Scientist: The target is a viral cathepsin, from Papilionoidea, possibly just one domain: MATSASELKRPFYDVNDAEALFEKFVKDFNKSYKDDADREKHYQAFIKSLHTINELNSRGGSATYGINQFADYTEDEHICCCMNKRSKC

The starting binder is a nanobody: QVQLVETGGGLVQPGGSLRLSCTASGFPLSTYILTWYRQAPGKQRELVAVISSKGDRTNYTDSVRGRFTISRDNTKNMVYLQMNSLKPEDTAVYYCNVLFLTSWGQGTQVTVSS

Predicted complex (target, then binder):
Amino acid sequence: MATSASELKRPFYDVNDAEALFEKFVKDFNKSYKDDADREKHYQAFIKSLHTINELNSRGGSATYGINQFADYTEDEHICCCMNKRSKC
Amino acid sequence: QVQLVETGGGLVQPGGSLRLSCTASGFPLSTYILTWYRQAPGKQRELVAVISSKGDRTNYTDSVRGRFTISRDNTKNMVYLQMNSLKPEDTAVYYCNVLFLTSWGQGTQVTVSS
Repeated sequence: MATSASELKRPFYDVNDAEALFEKFVKDFNKSYKDDADREKHYQAFIKSLHTINELNSRGGSATYGINQFADYTEDEHICCCMNKRSKC
Repeated sequence: QVQLVETGGGLVQPGGSLRLSCTASGFPLSTYILTWYRQAPGKQRELVAVISSKGDRTNYTDSVRGRFTISRDNTKNMVYLQMNSLKPEDTAVYYCNVLFLTSWGQGTQVTVSS
């Protein structure tokens, strides 16, 4: 059943669906990972991001949060790589 | 209610200093990476500085490196941007945010002019 776009202003991500959400995220943002261990590391970071997004959205306020290109970033990657235009940190 | 509020902006002369504050309410800031962004008139919003959740790691865009310092006090649920040696090109509205934001708050205006 489809819900109208106006009813879903704030996304909610069921973490039980995390693998499916991650597969869609990987396709939507054209992600590639070095190996299985690298993929797993980013998957765990992605799950943490889903929890963060849900928590922030559940509390109300004027800001909204959602999955974006940084949803799989580890803390190290966010500190090092967000500042550079795709250069290695 | 989850809210991030920026304060500390103002008018300052070139070479001067300002300290911006980002106050979080409705959630503990201690588990989130926090970023400062800025947007000058007619320009795209750009990332300025980032700080790790514990505060032990930071990074800056090249144009502010050595002049700006990001810091945090998790016991007060606050993050700061100390801005020294200000230049006219630092004039912008400054915003703080956690990662994943899809809408922006009001920010705080910094104006550097003689």

Where do they meet?

Colleague: Numbering sequentially along each chain, without an antibody scheme, the binder's CDR3 follows the target loop around T64, Y65 and G66. CDR1 meets the target helix bearing T52 and L56, while CDR2 and nearby framework cover the target's D76, I79 and M83. All structures and binding changes here are computed, and none is confirmed by measurement.

Scientist: Weaker or stronger: the binder with V to F at position 50 and S to D at position 103?

Colleague: Weaker, by prediction. Binder V50 rests against target I79 and M83, and binder S103 hydrogen-bonds to the target's T64 backbone. The variant cannot be placed reliably, so the cause could be the bulk, the charge or both. The starting design remains the parent sequence.

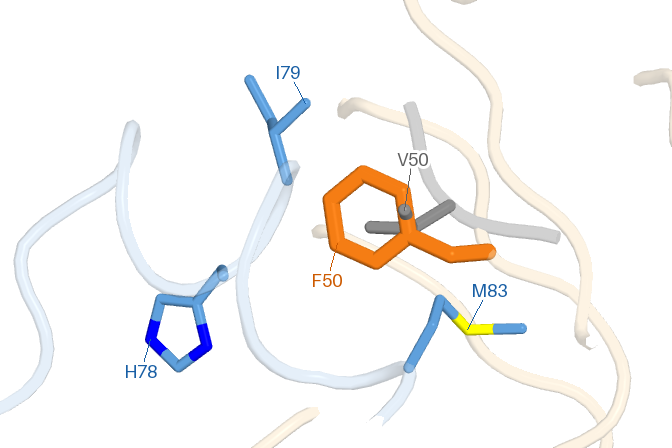
V to F at position 50 near target H78, I79 and M83, with the old side chain gray, the new one orange and target residues blue. Only one of the repeated predictions is pictured each time, with dashes for its possible hydrogen bonds; the discussion ignores those that don't recur across predictions.

Scientist: Say whether L to F at position 99 with T to L at position 102 hurts or helps binding.

Colleague: The pair is predicted to help, and becomes the parent sequence. Binder F99 keeps target H78, reaches F70 and C82, and gains a backbone hydrogen bond to N68. Binder L102 gives up threonine's side-chain hydrogen bonds but keeps the backbone pairing with target T64. Broader nonpolar contact may outweigh that loss.

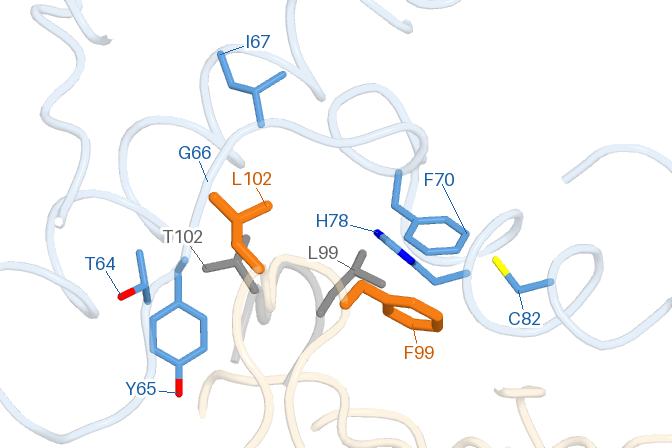
L to F at position 99 and T to L at position 102, with target T64, Y65, F70, H78 and C82.

Scientist: Where does F to Q at position 100 stand against the parent sequence?

Colleague: Level in predicted binding, so it is not kept. Glutamine still touches target S49, T52 and I53. It loses Y65 and A71 but hydrogen-bonds to S49, apparently an even trade.

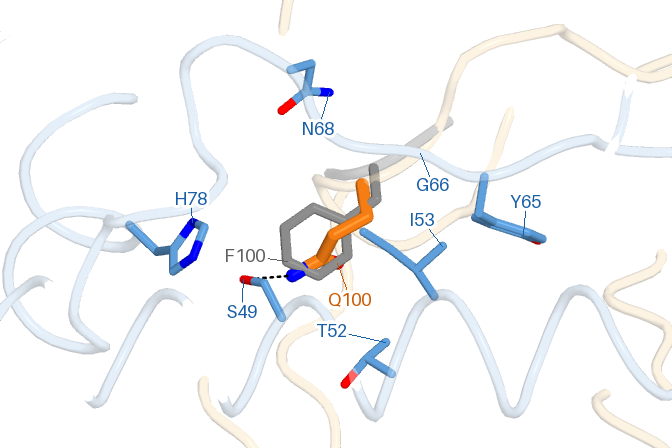
F to Q at position 100, with target S49, T52 and I53.

Scientist: Weaker or stronger with L to H at position 102 and S to L at position 103?

Colleague: Far weaker, as modelled, and both are dropped. In the parent sequence, both residues pair with the target's T64 backbone, and L102 lies along Y65 and G66. The variant has no dependable placement, so the contacts cannot say which edit is responsible.

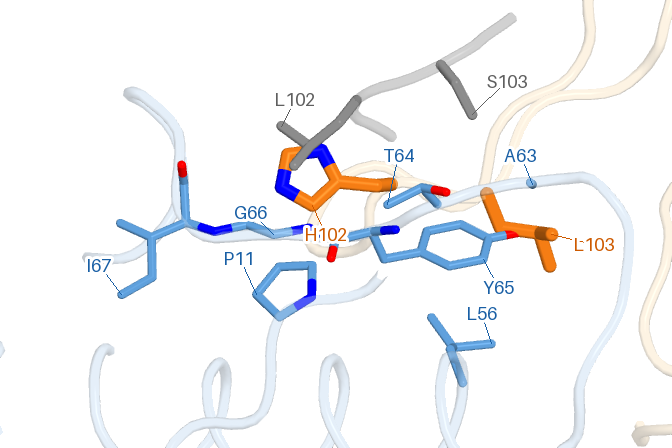
L to H at position 102 and S to L at position 103, laid onto the earlier design's pose beside target T64, Y65 and G66.

Scientist: Does Y to R at position 32 hurt or help?

Colleague: It is expected to hurt, so tyrosine stays. This CDR1 ring leans on target T52 and L56 and hydrogen-bonds to E55. The arginine design's position is uncertain, but a flexible, charged chain plausibly covers that helix face less well.

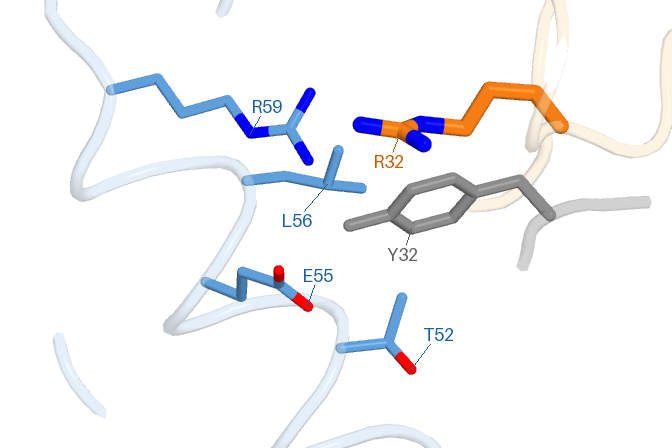
Y to R at position 32, with target T52, E55, L56 and R59.

Scientist: How does R to K at position 57 compare?

Colleague: Level with the parent sequence in the prediction, and not adopted. Lysine preserves the salt bridge to target D76 and the contact with I79, suggesting that either long, positive side chain serves.

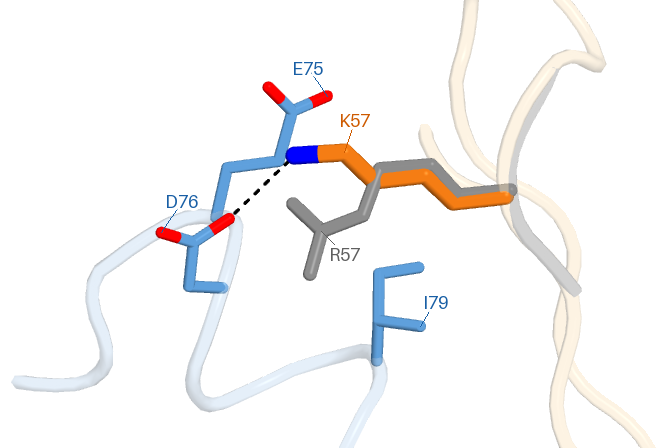
R to K at position 57, with target D76 and I79.

Scientist: Weaker or stronger with G to N at position 26 and F to L at position 100?

Colleague: Neither, by prediction, so the parent sequence stands. Binder position 26 only grazes target R59 either way. Leucine at 100 loses target Y65 but retains S49, T52, I53 and A71, so a ring seems unnecessary for those contacts.

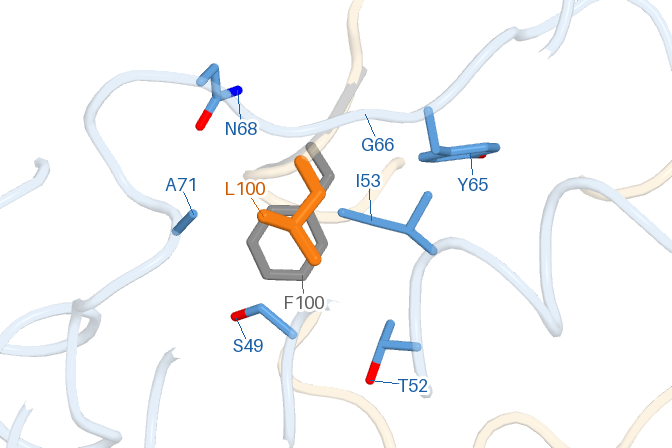
F to L at position 100, with target S49, T52, I53 and A71.

Scientist: Say whether L to W at position 102 hurts or helps.

Colleague: Neither, as computed, and leucine stays. Tryptophan keeps the backbone pairing with target T64, reaches P11 and hydrogen-bonds to the I67 backbone. There appears to be room for a large side chain, though the extra contacts bring no predicted benefit.

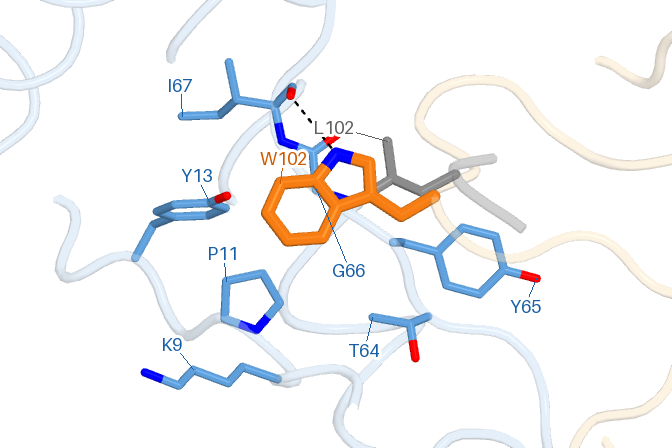
L to W at position 102, with target P11, T64, Y65 and I67.

Scientist: Where does the design with F to P at position 100 and L to S at position 102 stand?

Colleague: Behind in predicted binding, so it is set aside. Proline has no backbone NH, and the binder's hydrogen bond to target G66 disappears, along with contacts to S49, Y65 and A71. Serine adds hydrogen bonds to the target loop's backbone but covers less of it. Either edit could contribute.

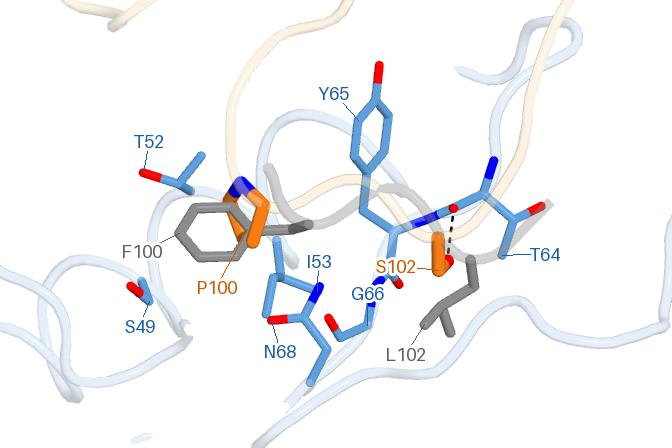
F to P at position 100 and L to S at position 102, with target T52, I53, T64 and G66.

Scientist: Weaker or stronger with F to M at position 100 and L to D at position 102?

Colleague: Predicted weaker, and neither is kept. Methionine loses target T52 and I53, while aspartate leaves the T64 to G66 stretch and hydrogen-bonds to N68. Both backbone pairings, with target G66 and T64, vanish, suggesting that CDR3 slips out of alignment.

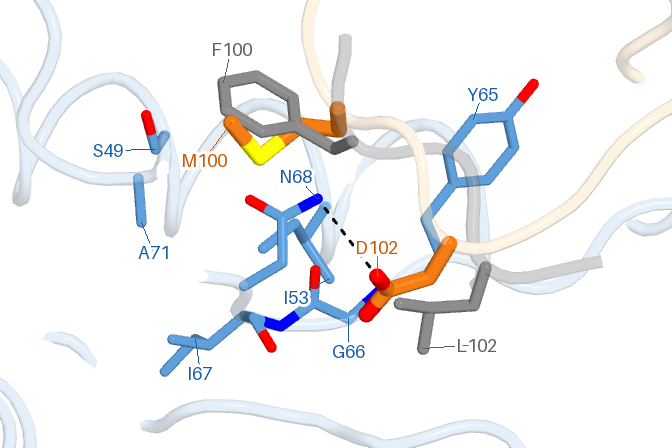
F to M at position 100 and L to D at position 102, with target S49, G66 and N68.

Scientist: Do L to I at position 29 and L to M at position 34 hurt or help?

Colleague: Together they help in the model, and both enter the parent sequence. Neither position touches the target consistently, before or after, although binder G26 gains a backbone hydrogen bond to target R59. CDR1 may settle differently, but direct contacts don't explain the gain.

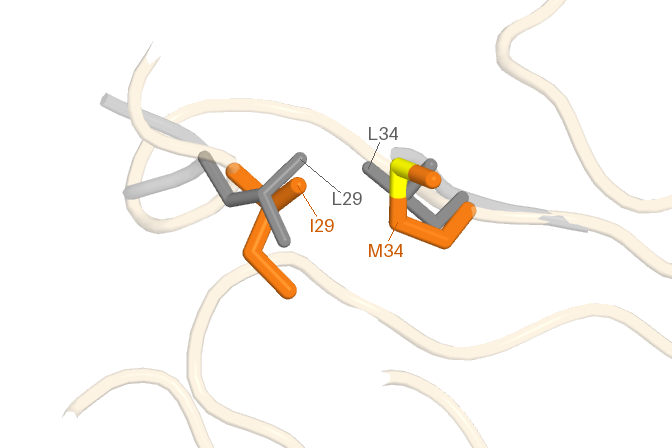
L to I at position 29 and L to M at position 34, with no target residue close enough to draw.

Scientist: Where do V to T at position 98 and L to P at position 102 leave the binder?

Colleague: Far behind the parent sequence in predicted binding, so both are discarded. Each new residue only brushes target Y65, where the old ones sit firmly, and the backbone pairing with target T64 is lost. Proline's missing NH is a plausible cause, though threonine's added polarity may also matter.

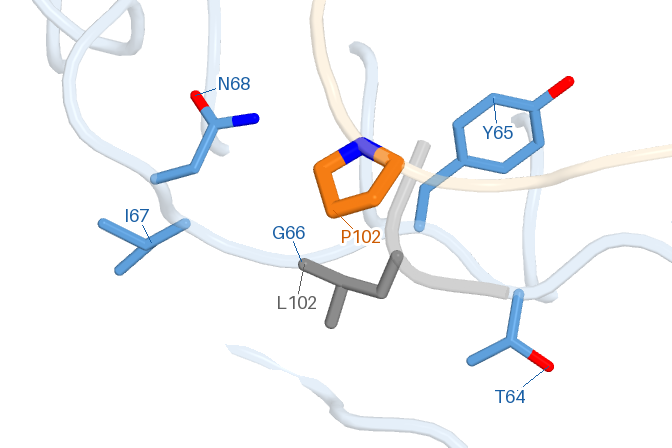
L to P at position 102, with target T64, Y65 and G66.

Scientist: Weaker or stronger with P to S at position 28 and F to M at position 100?

Colleague: Weaker, the prediction says, and the parent sequence holds. Serine loses a faint contact with target R59. Methionine keeps the backbone bond to target G66 but loses F70 and A71, and binder V98 and F99 also shed contacts. Methionine is suspect, but never appears as a lone edit.

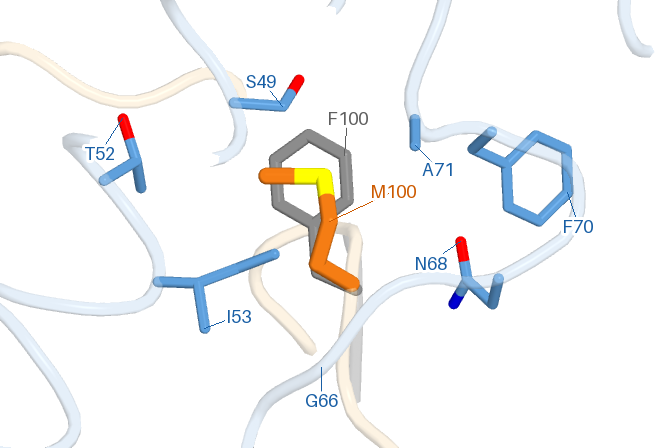
F to M at position 100, with target S49, T52, I53, F70 and A71.

Scientist: Say whether L to Y at position 101 hurts or helps.

Colleague: It is predicted to help, and joins the parent sequence. Leucine touches target Y65, whereas tyrosine lies against F70 and makes a backbone hydrogen bond to N68. Binder V2 also gains backbone bonds with target S62 and A63, so the benefit may extend beyond the new ring.

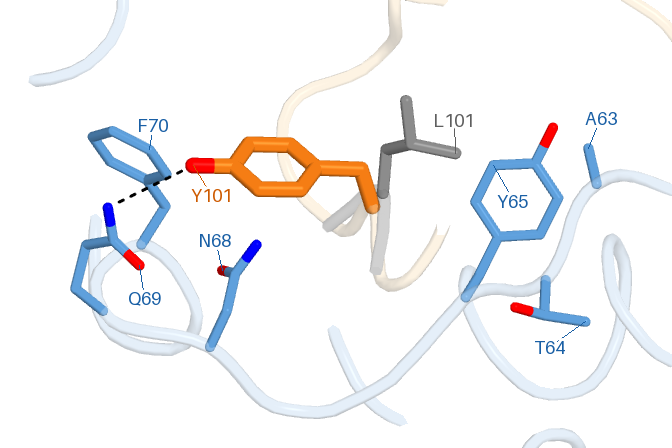
L to Y at position 101, with target Y65, N68 and F70.

Scientist: How does F to Y at position 100 compare with the parent sequence?

Colleague: Level, as modelled, so it is not taken up. Tyrosine retains phenylalanine's contacts and adds a hydrogen bond to target S49. As with glutamine, that bond brings no net gain.

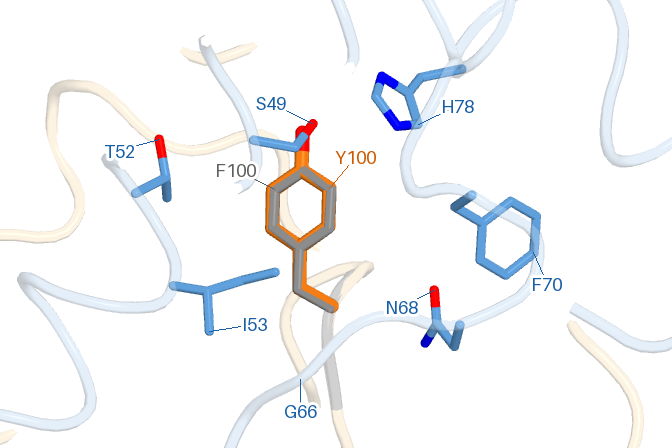
F to Y at position 100, with target S49, T52 and I53.

Scientist: Weaker or stronger with F to H at position 100?

Colleague: Stronger in the prediction, and histidine is carried forward. It keeps target S49, T52, I53 and the G66 backbone bond, loses A71, and hydrogen-bonds to S49. Glutamine and tyrosine make that bond too, so it cannot be the whole explanation. Perhaps a compact polar ring fits better, but the contacts don't settle it.

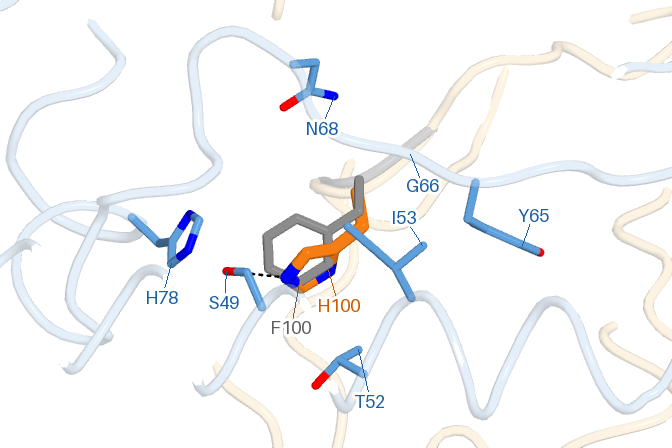
F to H at position 100, with target S49, T52, I53 and G66.

Scientist: Does F to L at position 99 hurt or help?

Colleague: This reversal is expected to hurt, so phenylalanine stays. Leucine keeps target F70, H78 and the backbone bond to N68, but no longer reaches C82. The larger ring probably fills this space more completely.

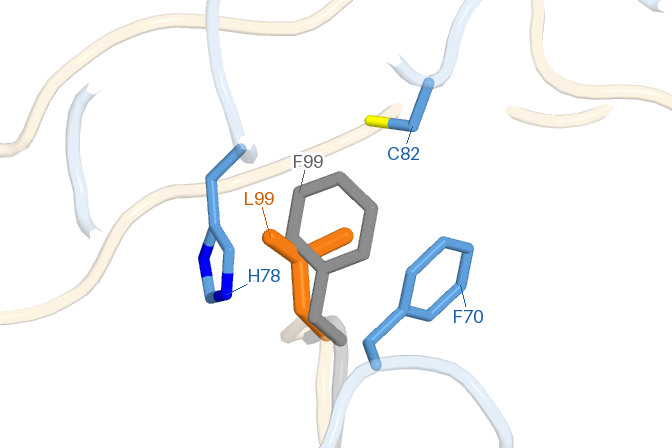
F to L at position 99, with target F70, H78 and C82.

Scientist: Where does the design with I to A at position 33 and S to K at position 53 stand?

Colleague: Ahead in predicted binding, and it becomes the parent sequence. Alanine gives up contacts with target E75, H78 and I79, while lysine turns a glancing contact with E75 into a salt bridge. Binder Y101 also gains a hydrogen bond to target Q69. Charge pairing is a plausible reason, but neither edit is tested alone.

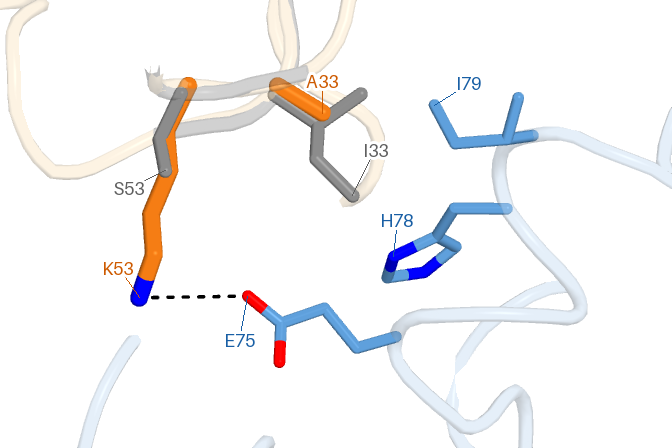
I to A at position 33 and S to K at position 53, with target E75, H78 and I79.

Scientist: Weaker or stronger with R to M at position 57 and Y to F at position 101?

Colleague: Weaker, as computed, so neither is kept. Methionine still touches target I79 but cannot form the salt bridge with D76. Phenylalanine lacks the hydroxyl and loses both the hydrogen bond to target Q69 and the contact with F70. Either loss could matter.

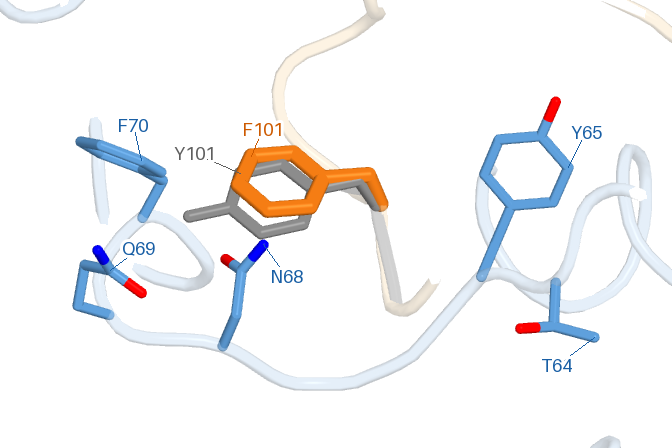
Y to F at position 101, with target N68, Q69 and F70.

Scientist: Which design is best overall?

Colleague: The one carrying I29, A33, M34, K53, F99, H100, Y101 and L102. It has a confidently modelled interface and is predicted to bind far better than the start: QVQLVETGGGLVQPGGSLRLSCTASGFPISTYAMTWYRQAPGKQRELVAVISKKGDRTNYTDSVRGRFTISRDNTKNMVYLQMNSLKPEDTAVYYCNVFHYLSWGQGTQVTVSS

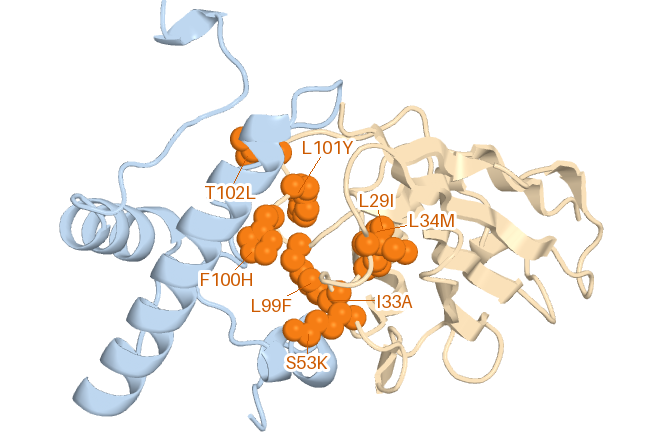
The final complex, with the target pale blue, the binder pale orange and side chains that differ from the start as orange spheres.

Scientist: What does this target want from a binder?

Colleague: The predictions favor a CDR3 whose backbone pairs with target T64, G66 and N68. On the binder, they favor phenylalanine at 99 against target F70, H78 and C82, histidine at 100 beside S49, T52 and I53, and tyrosine at 101 near Q69 and F70. Binder position 102 takes a sizeable hydrophobic residue, leucine or tryptophan. Positive side chains at binder 53 and 57 complement target E75 and D76, while binder Y32 covers the target helix. Binder I29 and M34 are favored as a pair, for unclear reasons.

The predictions argue against arginine at binder 32 and leucine at 99. With less certainty, because the edits come in pairs, they also disfavor proline at 100 or 102, methionine at 100, polar or charged residues at 102, phenylalanine at 50, replacing V98 or S103, and removing the charge at 57 or the hydroxyl at 101.